# Mutating an antibody Fv against a DUF6265 protein

The target is a DUF6265 domain-containing protein from Bacteroidota.

Target sequence: MKKIFFLLCTTLILSCTNKTNETKETESTNKSEIKTSENFDWLLGNWKRLNDEAGNETFESWQKINETEYQGVGFTLKNGDTISQEKMQLVKQNNQWNVSVSIPSEPQATVFKLTQIDNHSFICENELNDFPKKIEYWFEGKNLKAKISNSDMEIAFDFEKIK

Starting Fv, with heavy (HC) and light (LC) chains each numbered sequentially: VH: QVQLQQSGPRLVRPSQTLSLTCAISGDSSSSSVIVLSWIRQSPSRGLEWLGRTIVFRSPINDYAVSVKSRITVNPDTSRNQFTLQLNSVTPEDTALYYCARKGPGLRTYSKEYWGQGTLVTVSS VL: QSALTQPASVSGSPGQSITISCTGTSSDIGGGYSVTWYQQHPDKAPKVLLYYDNKRESGVSSRFSGSKSGNTASLTISGLQAEDQADYHCSSYDSSSTLVFGGGTKLTVL

Predicted starting complex, target first:
Amino acid sequence: MKKIFFLLCTTLILSCTNKTNETKETESTNKSEIKTSENFDWLLGNWKRLNDEAGNETFESWQKINETEYQGVGFTLKNGDTISQEKMQLVKQNNQWNVSVSIPSEPQATVFKLTQIDNHSFICENELNDFPKKIEYWFEGKNLKAKISNSDMEIAFDFEKIK
Amino acid sequence: QVQLQQSGPRLVRPSQTLSLTCAISGDSSSSSVIVLSWIRQSPSRGLEWLGRTIVFRSPINDYAVSVKSRITVNPDTSRNQFTLQLNSVTPEDTALYYCARKGPGLRTYSKEYWGQGTLVTVSS
Amino acid sequence: QSALTQPASVSGSPGQSITISCTGTSSDIGGGYSVTWYQQHPDKAPKVLLYYDNKRESGVSSRFSGSKSGNTASLTISGLQAEDQADYHCSSYDSSSTLVFGGGTKLTVL
């Protein structure tokens, strides 16, 4: 496996080990609580990776579908060619936030459970997956940071927002 | 087979806005990333990349520094076309304008398609 | 944005080999960015000959080959034919996500 693109490496590895239920018939449970601070609106927008290999241009784009769902797309261009693409869903089901990652060539998405949620960060995990087992997103200054890892290795992403 | 058909005025007055349209026909996938570009050609400058729009859900636009303050590229996926607007033109903007498309492609090189070219003259 | 440097013209006789150079900087060709070569006949849009430095587009003769070293890419045309008479352009992305072109080379087949 060649790690040309960090998100690419995630998609290739994710396809090896995980079984995912793709039933997305989510009943929205509206909470009439005043505390509405928990959200992922800090992900929204178009992001360009600053630490790409030369010749690669990596982008992530997030949008909000509703109060319990965000959708993301990650892709890499190499000299104008799309050499990888991932779709991501951040969805709350049964009072549990999960990230589902899918690639066009794979029939099954890989699901990572959010194990930690803070103001401008989250961690999600899948111990059954070979690589990554952990995905982290956090905000630093004006940059969106991500890291994917297992016990042996980690790959870091540094994104800046674009218009 | 994918084809790009250009339309727009051939004569534009100085200080006006140049607007060109590129219509895409043939096979098109709405779920894939497509890169749409405008390039112009003149005897004095050769081929000059003006900018691109990367189209998927929310377009990402990159423009050449030389025209960045005057250019807009807008995709219109519902009509399978995209446009170039270049404001405040001068005679230096006289050129043969091309649109181009790469994609969709996954894990492989995707063919690059070019429009037929539109010669635009900027003069009084 | 930077421009790539090509010779303005090159000539050769049928059957000969010629090479067209394309020189950039460490911010484009020299920085690991791939080169695309275009052929353009009169009154036609450019069309891709080679991509990723040396890969031939579908339908392009094996007489066309490419190489890259340092800041310079080269297009070689072997066994020149009259139909090869055209303009040739190189391009590369740069570190600022812009596409830069060379000035173009007019190939005359004598």

All structures and binding effects here come from computation, not measurement.

## Trial 1: HC K102->A

HC K102, in CDR-H3, lies against target G80 and forms a salt bridge with target D81. When alanine is introduced here, predicted binding declines, and the starting design remains the running best. The methyl group hardly reaches either residue, and HC S110 loses its backbone hydrogen bond to target D81. Leaving that carboxylate without its positive partner is the likely cost.

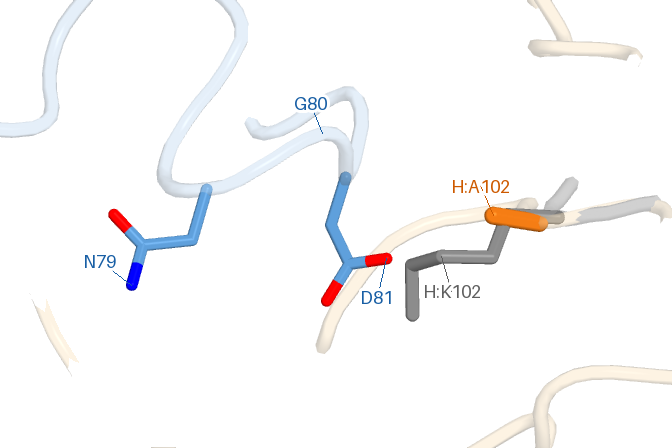
HC K102->A, with the old side chain gray, the new one orange, and target N79, G80 and D81 blue. Throughout, dashed lines are the polar contacts of just the one model drawn; a bond that most other predictions lack is treated as absent in the text.

## Trial 2: HC I54->L and LC Y52->F

HC I54, in CDR-H2, sits on the hydrophobic target residues F59, F75 and L77, while LC Y52, in CDR-L2, hydrogen-bonds to target D81. The double mutant is predicted to be a far looser binder than the running best. It has no reliable docking, so its contacts cannot be read. Leucine branches differently and phenylalanine lacks the hydroxyl, but the effects cannot be separated.

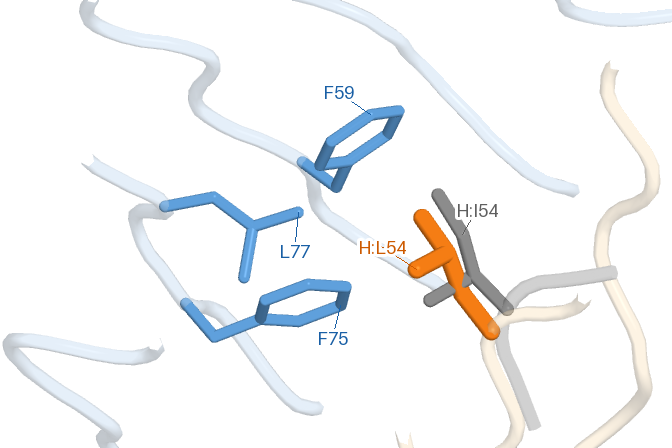
HC I54->L with target F59, F75 and L77.

## Trial 3: HC R107->G

HC R107, in CDR-H3, makes a backbone-to-backbone hydrogen bond with target T82. Of the running best and the glycine variant, the better predicted binder is the variant, which is carried forward. The bond survives, and the hydrogen bond from HC R57 to target Q71 moves to that residue's backbone. These contacts hardly explain the gain; perhaps glycine lets the loop settle with less strain.

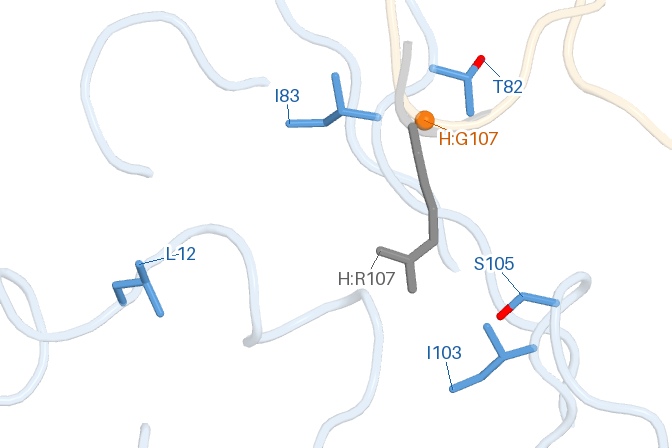
HC R107->G with target T82, I83, I103 and S105.

## Trial 4: HC V33->A and LC Y52->T

HC V33, in CDR-H1, touches target F75, and LC Y52 both rests on and hydrogen-bonds to target D81. Introduced together, the mutations produce a gain in predicted binding, and both are kept.

HC A33 still reaches target F75, and now also touches target T82 and makes backbone hydrogen bonds to target T82 and Q85. HC S32 bonds to target Q85 too, while LC T52 makes no lasting contact. A smaller side chain may let CDR-H1 approach more closely, though neither mutation can take the credit alone.

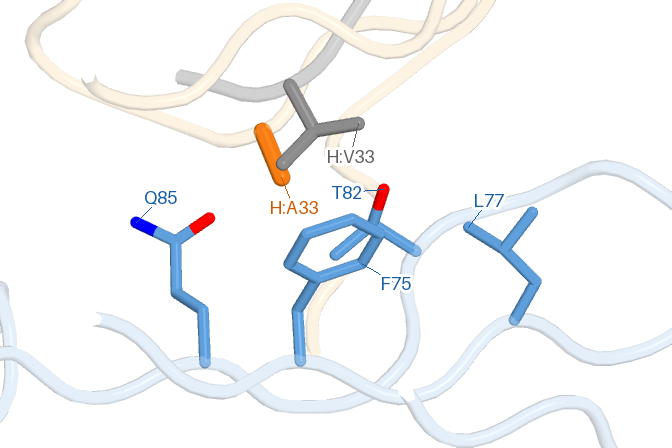
HC V33->A with target F75, L77, T82 and Q85.

## Trial 5: LC Y93->E

LC Y93, in CDR-L3, covers the target loop at N79 and G80. When glutamate takes its place, modelled binding declines sharply. LC E93 finds a hydrogen bond to the backbone of target G80, but the ring's packing is gone. A flat aromatic probably suits this glycine-containing loop, and a negative charge near target D81 may add to the penalty.

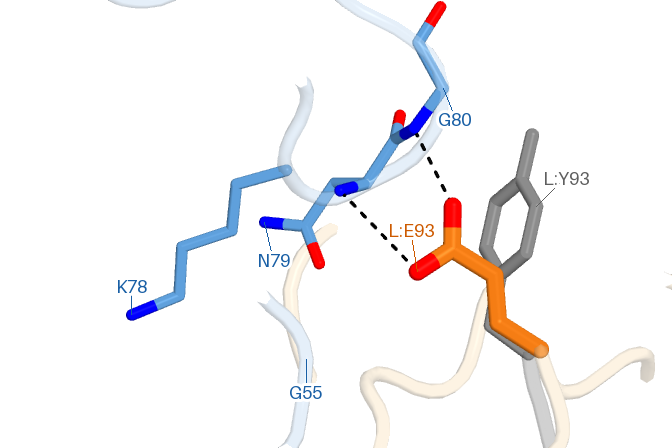
LC Y93->E with target G55, K78, N79 and G80.

## Trial 6: HC K102->M

In the running best, HC K102 rests against target D81. Here it is methionine that is being evaluated, and the result is a much looser predicted binder. No dependable binding mode emerges. Methionine has roughly lysine's reach but no charge, so, taken with the alanine result, this suggests that the charge matters more than filling the space.

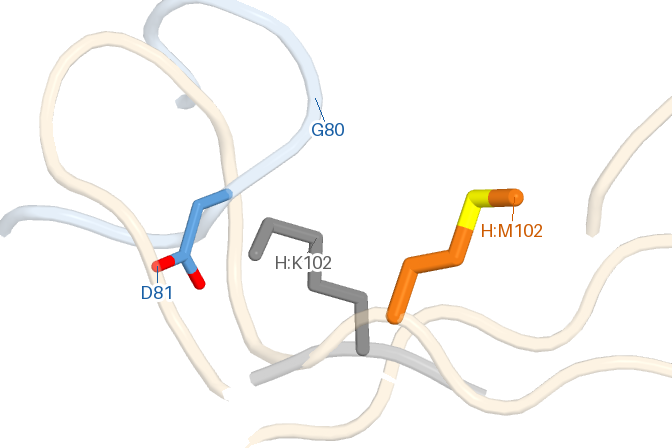
HC K102->M superimposed on the earlier design's pose, with target G80 and D81.

## Trial 7: HC I60->L

HC I60, in CDR-H2, nestles among target N46, F59, F75 and I162. Between the running best and the leucine variant, the prediction favors the running best by a wide margin. Leucine touches the same residues, so the local contacts do not explain the drop. HC F56 does lose target E86 and K87, and HC R57 its bond to the target G72 backbone, hinting that the altered branching reseats the loop.

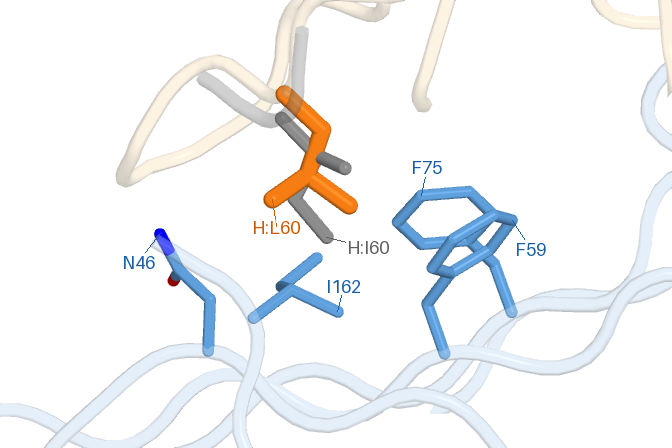
HC I60->L with target N46, F59, F75 and I162.

## Trial 8: HC F56->W

HC F56, in CDR-H2, spreads across target V73, F75, Q85, E86 and K87. Introduced into the running best, tryptophan produces a loss in computed binding. It keeps only target V73 and F75, and neighboring HC R57 lets go of target G72, V73 and K87. The larger ring apparently cannot lie the way phenylalanine does.

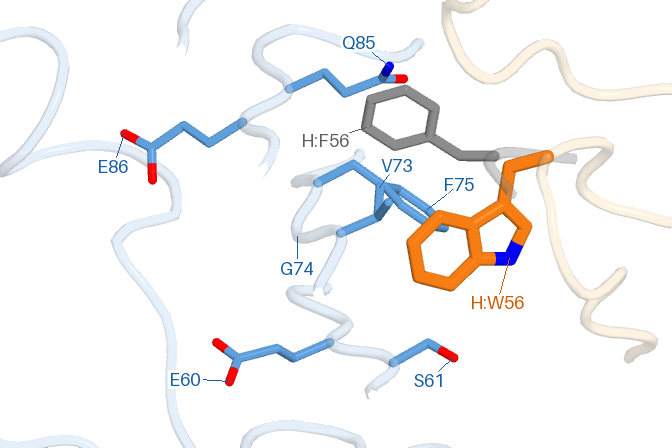
HC F56->W with target S61, V73, F75, Q85 and E86.

## Trial 9: HC K102->Y and LC Y93->L

These residues hold the same target loop, HC K102 at target D81 and LC Y93 at target N79 and G80. When both mutations are introduced, predicted binding falls steeply. The Fv cannot be placed with confidence. Losing the charge or the LC ring could each be responsible, in line with the earlier single mutations at these positions.

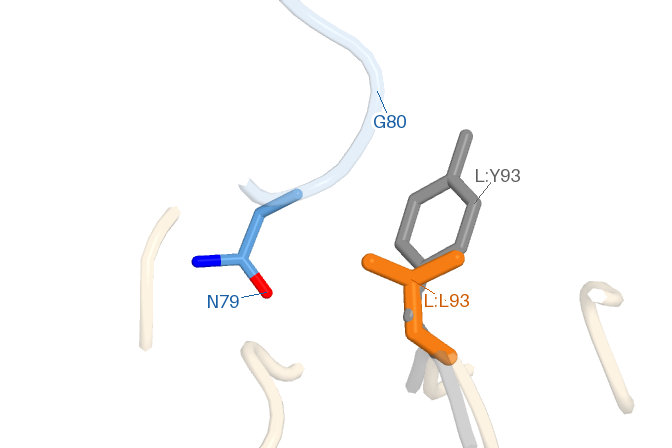
LC Y93->L superimposed on the earlier design's pose, with target N79 and G80.

## Trial 10: HC A33->Q and HC F56->Y

HC A33 contacts target F75, T82 and Q85, and HC F56 covers target V73, F75 and Q85 through K87. With both enlarged, the Fv is expected to bind far more loosely than the running best. It docks differently, with HC Q33 on target F131 and P132, and HC Y56 on target P132 and I148. The original site may have no room for the added polar bulk, at one position or both.

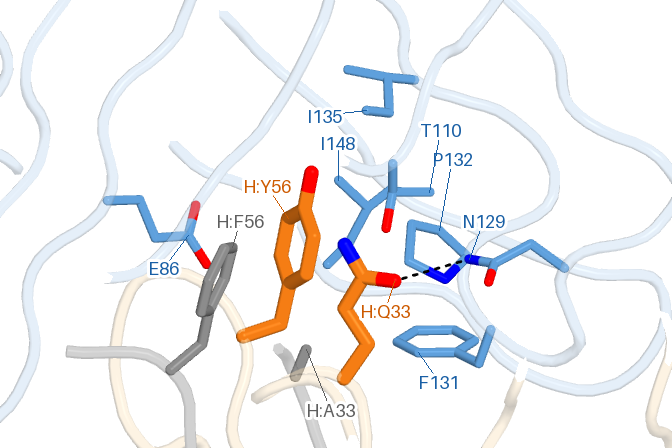
HC A33->Q and HC F56->Y, with the old binder superimposed on the new pose, near target F131, P132 and I148.

## Trial 11: HC S110->L

HC S110, in CDR-H3, hydrogen-bonds to target D81. Of the two, the running best and the leucine variant, the running best is by far the better predicted binder. Leucine presses against target D81 with no hydrogen bond to offer. Covering a carboxylate with hydrocarbon is probably expensive, and a new backbone bond between HC G107 and target I83 does not compensate.

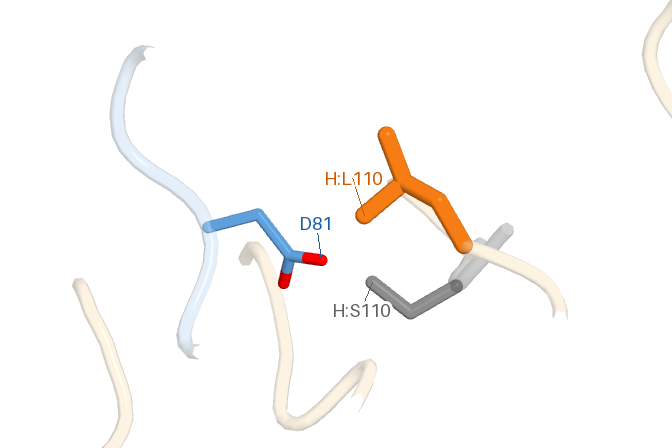
HC S110->L with target D81.

## Trial 12: HC R57->W

HC R57, in CDR-H2, lies along target Q71, V73 and K87 and hydrogen-bonds to the backbone of target G72. Placed here, tryptophan produces a gain in modelled binding, and this variant becomes the running best.

The indole covers target Q63, Q71, G72 and V73, plausibly because the glycine leaves room on the strand for a broad ring. Elsewhere, HC I54 regains target F59, and HC K102 its salt bridge with target D81. The hydrogen bonds that HC S32 and HC A33 acquired in trial 4 disappear, so they seem dispensable here.

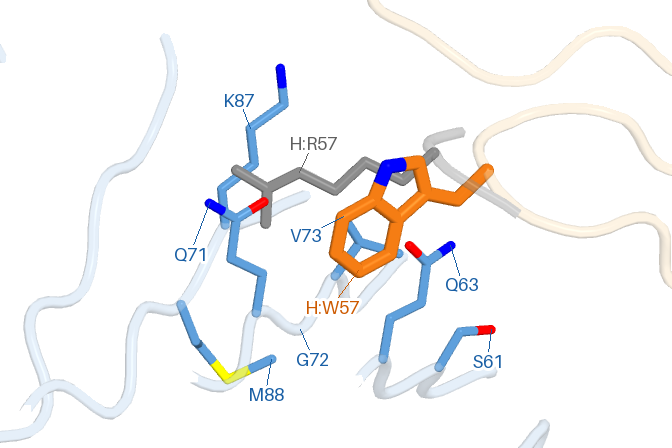
HC R57->W with target Q63, Q71, G72, V73 and K87.

## Trial 13: HC S58->R and LC S97->K

HC S58, in CDR-H2, hydrogen-bonds to target N46, and LC S97, in CDR-L3, to target K48 and E57. When the two basic residues are introduced, computed binding declines greatly. HC R58 only grazes target N46 and its surroundings. LC K97 lies against target E57 and bonds to the target N56 backbone, while the salt bridge from HC K102 to target D81 is lost. These sites may suit only short polar groups, and lysine may be repelled by target K48, but the blame cannot be divided.

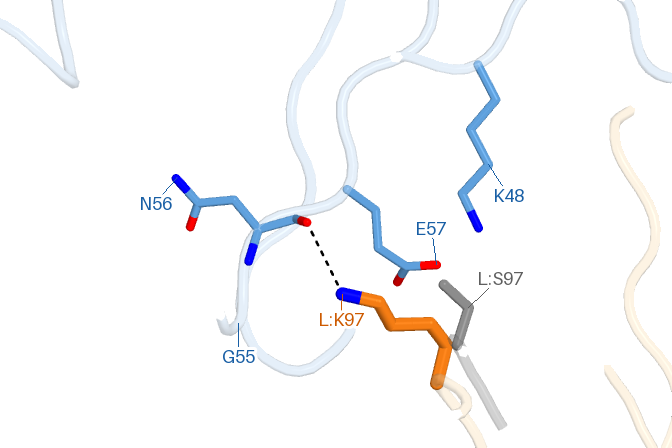
LC S97->K with target K48, G55, N56 and E57.

## Trial 14: HC S31->F and HC A33->V

In CDR-H1, HC S31 makes a backbone hydrogen bond to target Q85, and HC A33 touches target F75. This pair, which restores the starting valine, gives a looser predicted binder than the running best. Both contacts persist and HC F31 adds target K87, but HC G105 and HC L106 lose their hold on target T82. Bulk in CDR-H1 may displace CDR-H3. That fits trial 4, although HC position 33 is isolated in neither case.

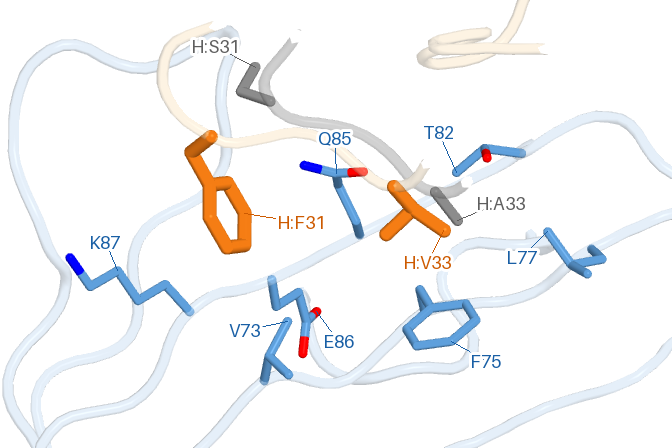
HC S31->F and HC A33->V with target F75, T82, Q85 and K87.

## Trial 15: HC S32->A and HC F56->R

HC S32, in CDR-H1, just brushes target T82 and Q85, whereas HC F56 sits on target V73, F75 and Q85. Of the two designs, the running best is predicted to bind much better. In the variant, HC R56 keeps target V73 and hydrogen-bonds to target Q85 but loses target F75. The Fv shifts, and the HC K102 salt bridge breaks. Lost aromatic packing is a reasonable suspect, though the alanine may contribute.

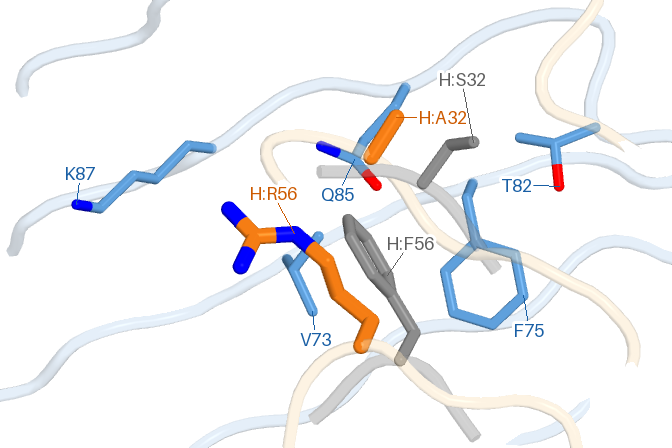
HC S32->A and HC F56->R with target V73, F75, T82, Q85 and K87.

## Trial 16: HC L106->S and HC Y109->R

In CDR-H3, HC L106 leans on target T82, Q85 and P104, and HC Y109 is at the edge of contact with target D81. Introduced together, the mutations produce a loss in predicted binding. Neither new residue engages the target consistently. Backbone hydrogen bonds also vanish, from HC G105 and HC G107 to target T82 and from HC S110 to target D81. One or both original side chains probably help hold the loop in place.

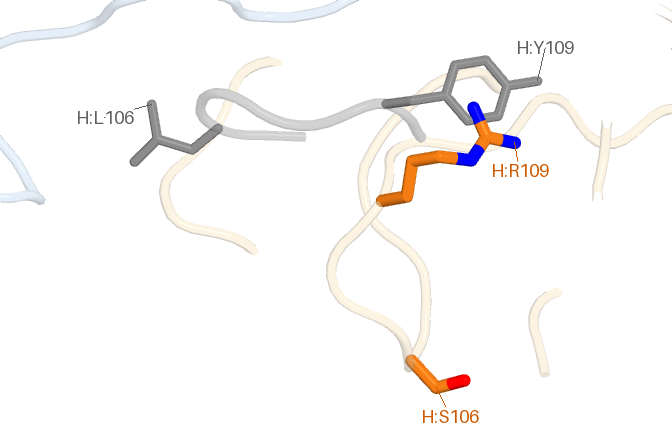
HC L106->S and HC Y109->R, with the old binder superimposed on the new pose and no target residue near enough to draw.

## Trial 17: HC I54->Q

HC I54 rests on target F59, F75 and L77. When glutamine is introduced, expected binding drops sharply. There is no trustworthy docked structure to inspect, but an amide is presumably a poor partner for this hydrophobic patch. Shape may matter as well, since the double mutant carrying leucine here also fares badly.

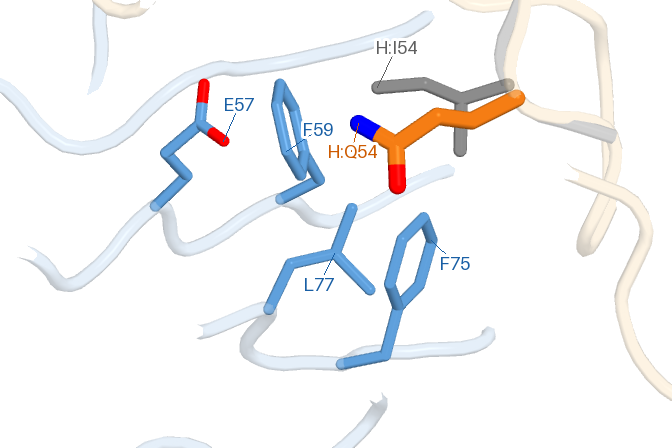
HC I54->Q superimposed on the earlier design's pose, with target E57, F59, F75 and L77.

## The final design

The best design overall is the variant from trial 12, carrying HC V33->A, HC R57->W, HC R107->G and LC Y52->T. It is predicted to bind far better than the start, and its interface is modelled with confidence.

Final sequence: VH: QVQLQQSGPRLVRPSQTLSLTCAISGDSSSSSAIVLSWIRQSPSRGLEWLGRTIVFWSPINDYAVSVKSRITVNPDTSRNQFTLQLNSVTPEDTALYYCARKGPGLGTYSKEYWGQGTLVTVSS VL: QSALTQPASVSGSPGQSITISCTGTSSDIGGGYSVTWYQQHPDKAPKVLLYTDNKRESGVSSRFSGSKSGNTASLTISGLQAEDQADYHCSSYDSSSTLVFGGGTKLTVL

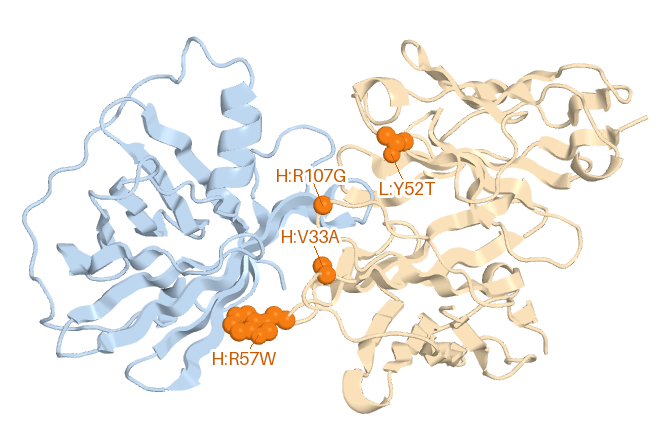
The final complex, with the target pale blue, the binder pale orange and the side chains that differ from the start as orange spheres.

## What this target wants from a binder

The predictions favor a closely fitted, hydrophobic CDR-H2 on the target strands bearing F59, V73, F75 and L77. That means isoleucine at HC 54 and HC 60, phenylalanine at HC 56, and tryptophan at HC 57 over target G72.

Around target N79 to T82, they favor a positive lysine at HC 102 and a small hydrogen-bonding serine at HC 110, both facing target D81, with tyrosine at LC 93 against the loop. CDR-H3 bonds to target T82 through its backbone, and glycine serves better than arginine at HC 107. On the weaker evidence of paired mutations, they also favor small residues at HC 31 and HC 33, leucine at HC 106, and serines at HC 58 and LC 97. A tyrosine at LC 52 appears unnecessary.

They argue against replacing the lysine or serine beside target D81 with nonpolar residues, putting an acid near that loop, placing polar groups on the hydrophobic patch, or crowding CDR-H1. Even conservative swaps in CDR-H2, such as HC I60->L and HC F56->W, cost predicted binding, so side-chain shape seems to count alongside hydrophobicity.